The target was a winged helix DNA-binding domain-containing protein. Its site, addressed here by an antibody Fv, spanned helices, strands and loops and included several acidic side chains.

Target sequence: MGKEPDSDFNIEALDDVIHGRLRLGIMAFLSTAESADFTLLKNRLQATDGNLSVQLRKLEEAGYVAIDKAFVGKKPLTTVTLSDAGRTAYIGYLDAMRKLIADSGG

Starting design: VH: QVQLVQSGAEVKKPGASVKVSCKAFGYTDLKHNMHWVRQAPGQGLEWVGWIHLLSGVSNYAQKFQGRVTMTRDTSISTAYMELSRLRSDDTAVYYCARSEGTSSPTSGLGYWGQGTMVTVSS VL: DIQMTQSPSSVSASVGDRVTIACRASQSISNRVNWYQQRPGKAPQLLIYAASNLQSGVPSRFSGSGSGTDFTLTINSLQPEDFATYYCQQHLMGIYTFGGGTKLEIK

Structure prediction before any mutation:
């Protein structure tokens, strides 16, 4: 049986794309920075190249971030930008988490 | 180039609902927000909300919370806006509009539909 | 909600004139302002995005400036086709608000 209809808690409200340690960290950082290059994100989140790339692709596939690959001179530059949909989804995730915490403490 | 084509004019009675469609041609990337903007006769532009075509994430103006629902059908590149419990002051032209960029918070609404007149009268 | 106050509500000017339209936000919105032109009976068209960037295909006589709370749209050397209503629009945090509009009449 699911939860009662009048409960504030809803597991579906915890966005599954955001509910992951590194993906949550990416969204949290970008919520204030709006954009960052790959190296900045890697260093700030203490991630490996491979794992960060996989997690960014998942966010990009959902439309929560945009990934722009370019060159500055001969060096590649990957810039990651938070989308409006990503920002809204992140705020929704935080609201769902706030309700979960309130229900548990309250 | 992207072209947005909207459904035809509607005449509704107070208390009814209306559902306006907006079909995109010429570009199939769904990583964009489709906005709805209305304009009452002789009045300015009013933002209703947007829906992200790929994810279905939506955001509505506070004024329309509880009366508007935005949906999309990704298989036919079509977005929908449904407005319920209509009143005479909902009489307006309803536009769909889309940004040109994929997710830039600084992008403007570069593509606009032709508008759909919705008339609410007793 | 962020309010956008647009002034003047209307202006009459001659071909060749320089016209300036102002928009003021109720709080700082950085550069999150777009400007639109709407001809009678037509859908709006984007002119300026991010306060100062000219949209592709828009004549260079249009320019935008400002940041924070005060923004302007300037039309240098007004042309007959510039007869229209102009709107500013903020989009901070994915919430959109239009100004009240400025009707430009050419004499």
């Amino acid at each position: 049986m699911g939860k009662e209809p009048d409960s504030d808690f809803n597991i579906e409200a915890l966005d599954d794309v955001i509910h992951g340690r590194l993906r949550l960290g990416i969204m949290a950082f970008l919520s204030t920075a709006e954009s960052a290059d790959f190296t900045l994100l890697k260093n700030r989140l203490q991630a490996t190249d491979g794992n960060l790339s996989v997690q960014l692709r998942k966010l990009e596939e959902a439309g929560y971030v945009a990934i722009d690959k370019a060159f500055v001179g001969k060096k590649p530059l990957t810039t990651v930008t938070l989308s409006d949909a990503g920002r809204t989804a992140y705020i929704g995730y935080l609201d769902a988490m706030r309700k979960l915490i309130a229900d548990s403490g309250g | 180039q992207v072209q947005l084509v909207q459904s035809g004019a509607e005449v509704k009675k107070p208390g009814a609902s209306v559902k306006v469609s907006c079909k995109a041609f010429g570009y199939t990337d769904l990583k964009h927000n489709m906005h709805w903007v209305r304009q009452a006769p002789g009045q300015g532009l009013e933002w209703v909300g947007w829906i992200h075509l790929l994810s279905g994430v939506s955001n509505y103006a506070q004024k329309f919370q509880g009366r508007v629902t935005m949906t999309r059908d990704t298989s036919i590149s079509t977005a929908y806006m449904e407005l319920s419990r209509l009143r005479s002051d909902d009489t307006a032209v309803y536009y769909c509009a889309r940004s040109e960029g994929t997710s830039s918070p600084t992008s403007g609404l570069g593509y606009w539909g032709q508008g759909t007149m919705v008339t609410v009268s007793s | 909600d962020i309010q956008m106050t647009q002034s003047p509500s209307s202006v009459s000017a001659s071909v060749g004139d320089r016209v300036t339209i102002a928009c003021r936000a109720s709080q700082s919105i950085s550069n999150r302002v777009n400007w639109y032109q709407q001809r009678p009976g037509k859908a709006p068209q984007l002119l300026i995005y991010a306060a100062s960037n000219l949209q592709s295909g828009v004549p260079s006589r249009f320019s935008g400036s400002g940041s924070g709370t005060d923004f302007t749209l300037t039309i240098n050397s007004l042309q007959p086709e510039d007869f229209a209503t102009y709107y500013c629009q903020q989009h901070l945090m994915g919430i959109y608000t239009f100004g009240g509009g400025t009707k430009l009449e050419i004499k």

All structures and effects on binding came from computation, with nothing measured at the bench. Binder residues are marked HC (heavy chain) or LC (light chain), target residues carry no prefix, and numbering is sequential along each chain. The starting Fv served as the working design until a variant outranked it.

Round 1 made HC K31→H. The lysine, in CDR-H1, formed a salt bridge with E60, hydrogen-bonded to its backbone and lay against E61. The prediction was a loss in affinity. The variant could not be placed reliably, but a shorter, mostly neutral histidine would probably replace that salt bridge poorly.

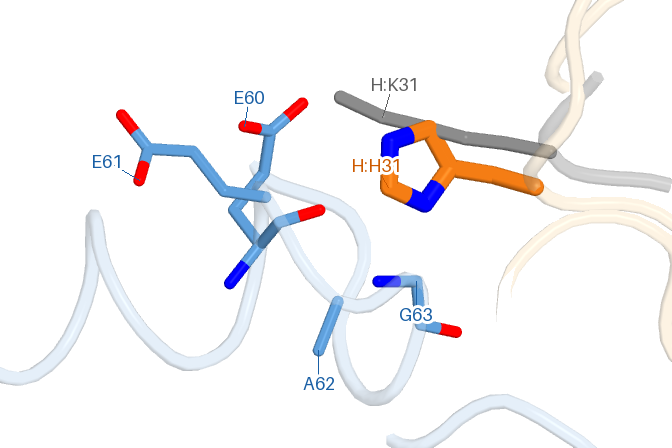
HC K31→H is overlaid on the earlier pose, with the old side chain gray, the new one orange, and target residues E60, E61, A62 and G63 blue. In every panel, a dashed line is a polar contact in that particular model; the text counts only contacts that most of the models share.

Round 2 made HC H52→V in CDR-H2, where the histidine rested on G63 and A85. Modelling suggested poorer binding. No dependable pose emerged; valine may have been too short to cover the same surface.

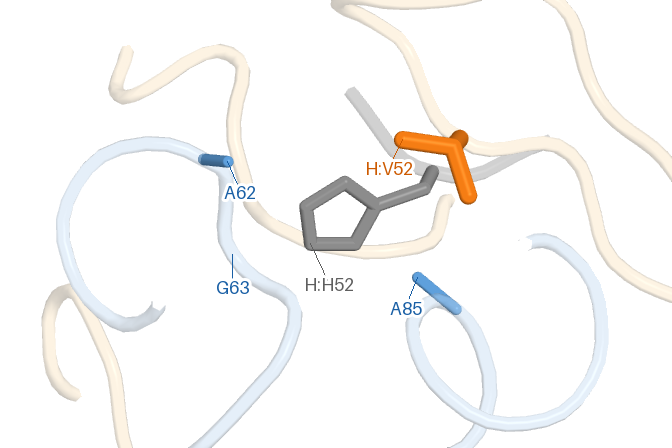
HC H52→V is shown with A62, G63 and A85.

Round 3 returned to the lysine beside E60 and E61 with HC K31→E. The binder was expected to grip more loosely than the working design. Its placement was uncertain, though repulsion from the two target glutamates was a plausible cause.

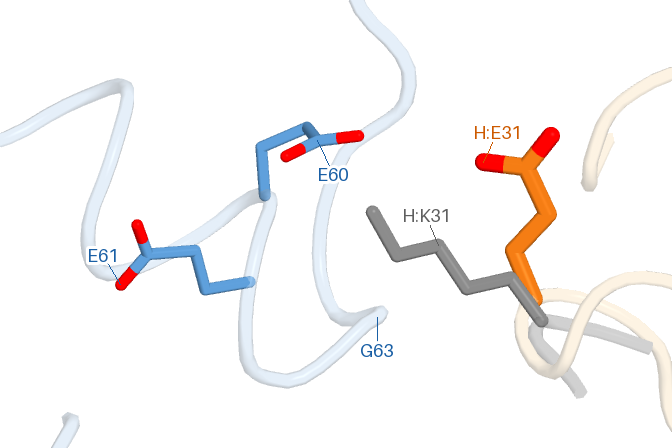
HC K31→E is overlaid on the earlier pose near E60, E61 and G63.

Round 4 made LC R32→Q, replacing the CDR-L1 arginine that formed a salt bridge with E34. Predicted affinity fell. The new contacts could not be established, but neutral glutamine presumably gave up the charge pairing.

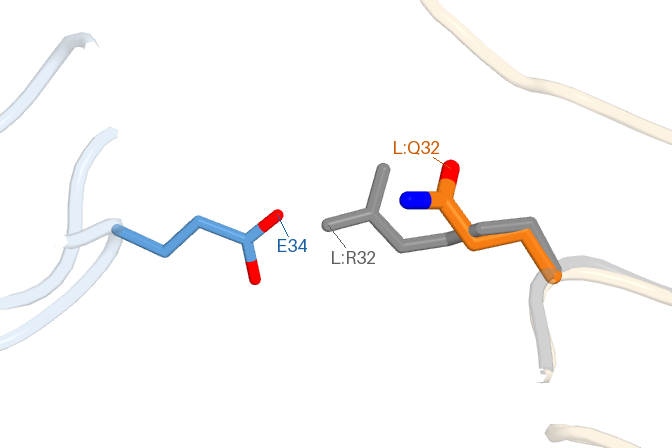
LC R32→Q is overlaid on the earlier pose beside E34.

Round 5 made HC S55→F in CDR-H2, where the serine only grazed A62, Y64 and A85. The calculation pointed to poorer binding. Without a trustworthy pose the reason remained open; a rigid, nonpolar ring may have fitted badly there.

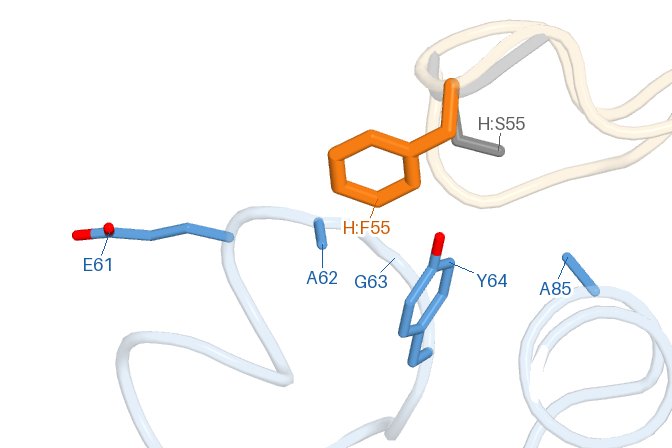
HC S55→F is overlaid on the earlier pose among E61, A62, G63, Y64 and A85.

Round 6 combined HC K31→Y with HC S103→T. The lysine engaged E60 and E61, while the CDR-H3 serine brushed A66, T81, L82 and S83. A looser grip was predicted, and the binding geometry was unresolved. Neither substitution was isolated, although the result resembled the earlier removals of this lysine's charge.

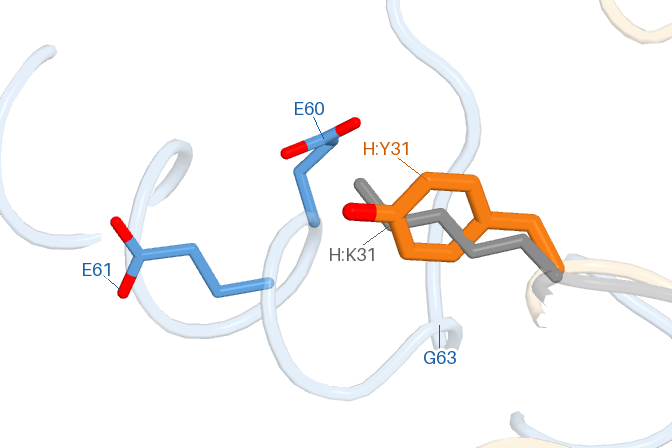
HC K31→Y is overlaid on the earlier pose near E60, E61 and G63.

Round 7, still on the starting sequence, made HC S55→R at the serine lying lightly against A62, Y64 and A85. The prediction was a large gain in affinity, and the variant became the working design. The arginine formed salt bridges with D15 and D16, lay along A62 and Y64, and hydrogen-bonded to Y64. Nearby, HC V57 gained contact with A89 and HC H52 lost G63. Since phenylalanine had not helped, the benefit probably came from a flexible, positive side chain reaching the acidic loop, more than from bulk.

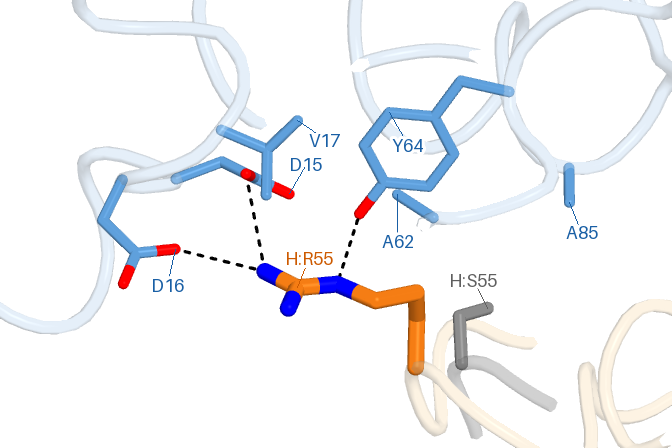
HC S55→R is shown with D15, D16, V17, A62, Y64 and A85.

Round 8 made HC P105→L in CDR-H3, where the proline sat against T81. Modelling suggested better binding, and the substitution was kept. The leucine had no persistent target contact, but neighbouring HC S104 gained a hydrogen bond to E34 and a backbone-to-backbone hydrogen bond with L82. Removing proline's constraint may have let the loop pair with the target strand.

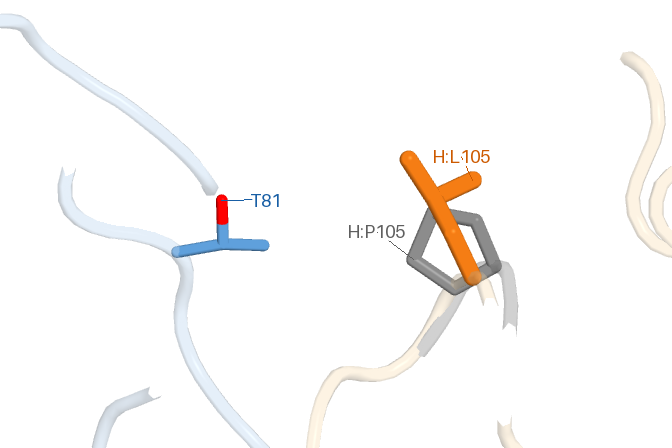
HC P105→L is shown beside T81.

Round 9 made HC T102→I, at a CDR-H3 threonine in marginal contact with A66, S83 and D84. The binder was expected to grip more tightly, and this became the working design. Isoleucine packed against G63 and A66, a small nonpolar surface that likely suited it better than threonine's hydroxyl.

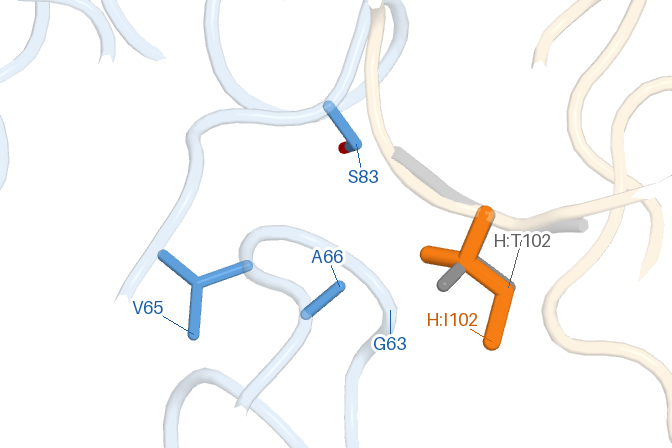
HC T102→I is shown with G63, V65, A66 and S83.

Round 10 paired HC S58→T with LC M93→N. The CDR-H2 serine skimmed T88, and the CDR-L3 methionine leaned on R87. Predicted affinity showed no real difference, so the pair was not adopted. The threonine still scarcely reached T88, while the asparagine stayed against R87 and added a hydrogen bond to it. That bond may only have repaid the cost of displacing water.

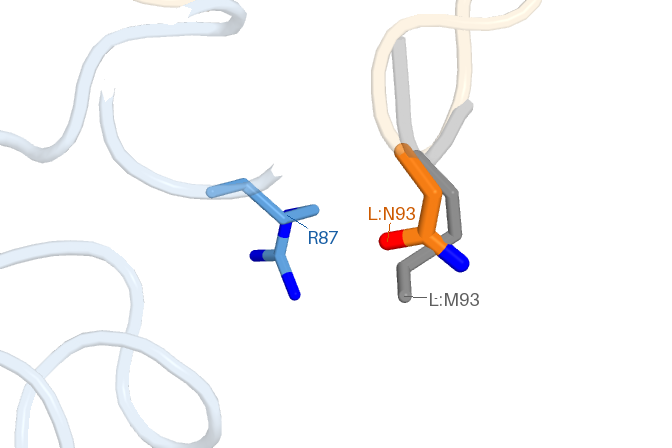
LC M93→N is shown beside R87.

Round 11 paired HC G108→R with LC M93→N. The CDR-H3 glycine had no stable target contact, and the methionine rested on R87. The calculation indicated better binding, and both substitutions were carried forward. The asparagine packed against R87, while the new arginine found no lasting partner; HC S104 gained contact with S83, and HC I102 lost G63. Comparison with round 10 hinted at a role for the arginine, perhaps through long-range attraction to the acidic site, but it was never tested alone and the contacts did not explain the gain.

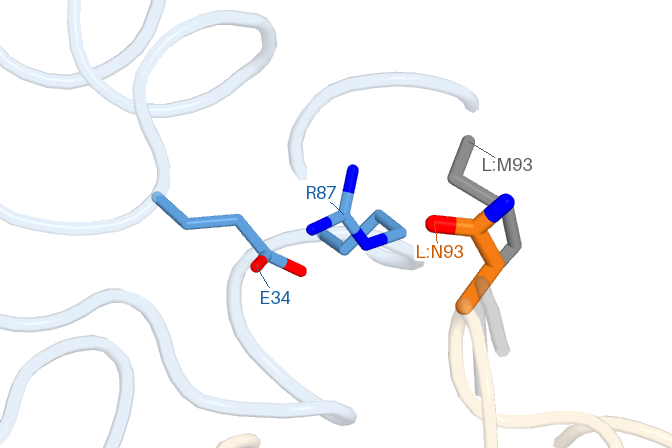
LC M93→N is shown with E34 and R87.

Round 12 combined HC L54→Y with LC R32→K. The CDR-H2 leucine lay on A62, and the arginine paired with E34. A far looser grip was predicted, and the working design was retained. The Fv adopted a different pose, with the tyrosine hydrogen-bonded to R98 and the lysine touching S35 and hydrogen-bonding to T81. The pair apparently disfavored the earlier arrangement, though this round could not apportion the effect.

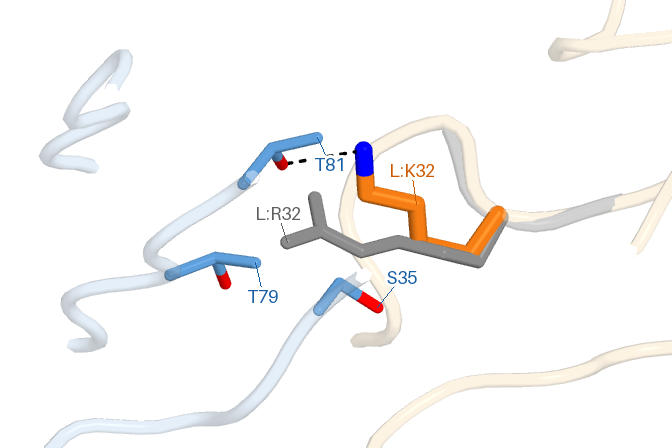
LC R32→K is shown near S35, T79 and T81, with the old binder overlaid on the new pose.

Round 13 made HC L54→M at the same leucine against A62. Computed affinity was about the same, and leucine stayed. Methionine touched both E61 and A62, and HC H52 gained a hydrogen bond to the A62 backbone. The position seemed to accept either nonaromatic, hydrophobic side chain, with little return from the extra contacts.

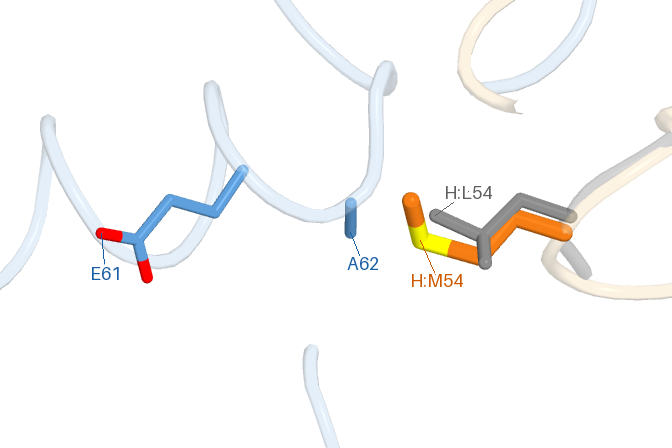
HC L54→M is shown with E61 and A62.

Round 14 made LC R32→K alone, again replacing the salt-bridge partner of E34. Modelling suggested poorer binding, so arginine remained. Lysine preserved the salt bridge, but CDR-H3 contacts shifted. HC L105 gained A66 and S83, whereas HC I102 lost A66, HC S103 lost T81, and HC S104 lost its backbone pairing with L82. Arginine's longer reach and broad guanidinium group may therefore have helped to position the Fv. The larger loss in round 12 suggested that the tyrosine had added a penalty there.

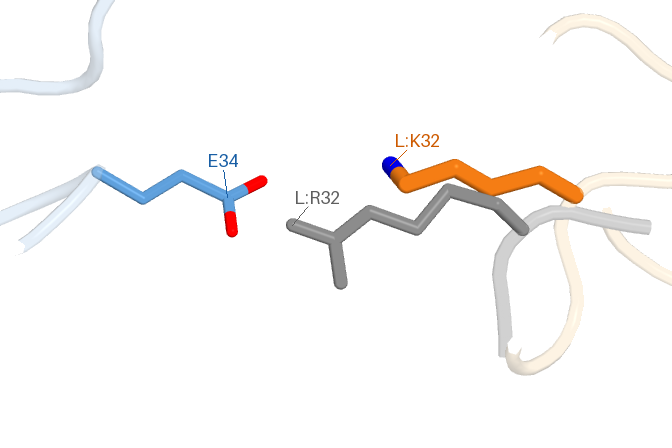
LC R32→K is shown beside E34.

Round 15 made HC V57→I in CDR-H2, where valine sat against T88 and A89. The variant was expected to grip about as tightly as the working design and was not adopted. Isoleucine kept both contacts and also reached Y64, but valine probably already supplied the useful packing.

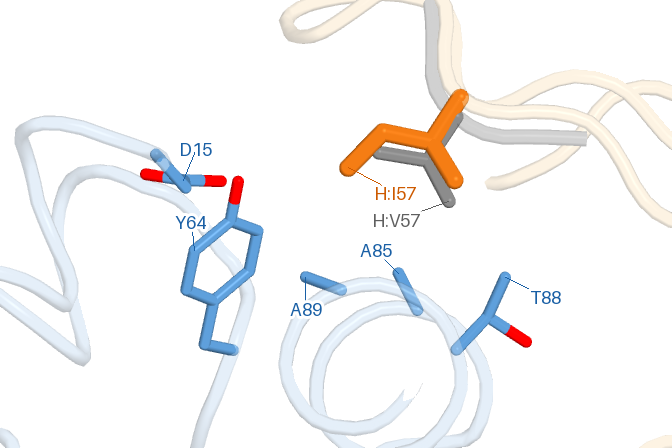
HC V57→I is shown with D15, Y64, A85, T88 and A89.

The best design overall was that of round 11, carrying HC S55→R, HC T102→I, HC P105→L, HC G108→R and LC M93→N. Its predicted binding was far better than that of the start, and its interface was modelled with confidence.

Final design: VH: QVQLVQSGAEVKKPGASVKVSCKAFGYTDLKHNMHWVRQAPGQGLEWVGWIHLLRGVSNYAQKFQGRVTMTRDTSISTAYMELSRLRSDDTAVYYCARSEGISSLTSRLGYWGQGTMVTVSS VL: DIQMTQSPSSVSASVGDRVTIACRASQSISNRVNWYQQRPGKAPQLLIYAASNLQSGVPSRFSGSGSGTDFTLTINSLQPEDFATYYCQQHLNGIYTFGGGTKLEIK

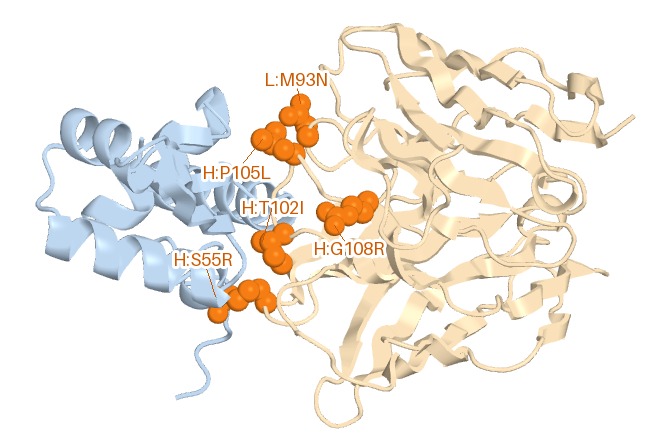
The final complex is shown with the target pale blue, the binder pale orange, and side chains that differ from the start as orange spheres.

Overall, the predictions favored positive side chains facing the target's acidic groups: arginine at HC 55 for D15, D16 and nearby Y64, and arginine specifically at LC 32 for E34. Lysine was preferred at HC 31, although in the final model it lay against E61 and G63 without its initial salt bridge.

They also favored modest hydrophobic side chains for packing: isoleucine at HC 102 on A66, leucine or methionine at HC 54 on A62, and valine or isoleucine at HC 57 on T88 and A89. Histidine was preferred to valine at HC 52, beside A85. In CDR-H3, backbone pairing between HC S104 and L82 accompanied leucine at HC 105, which finally rested on E34 and T81. Methionine or asparagine at LC 93 could meet R87. HC W50, against D84, A85 and T88, and LC Y96, hydrogen-bonded to D84, also carried the interface but were never varied.

The changes to avoid, on these predictions, were removing the positive charge at HC 31, replacing arginine at LC 32 even with lysine, restoring proline at HC 105, and placing phenylalanine at HC 55 or, less certainly, tyrosine at HC 54.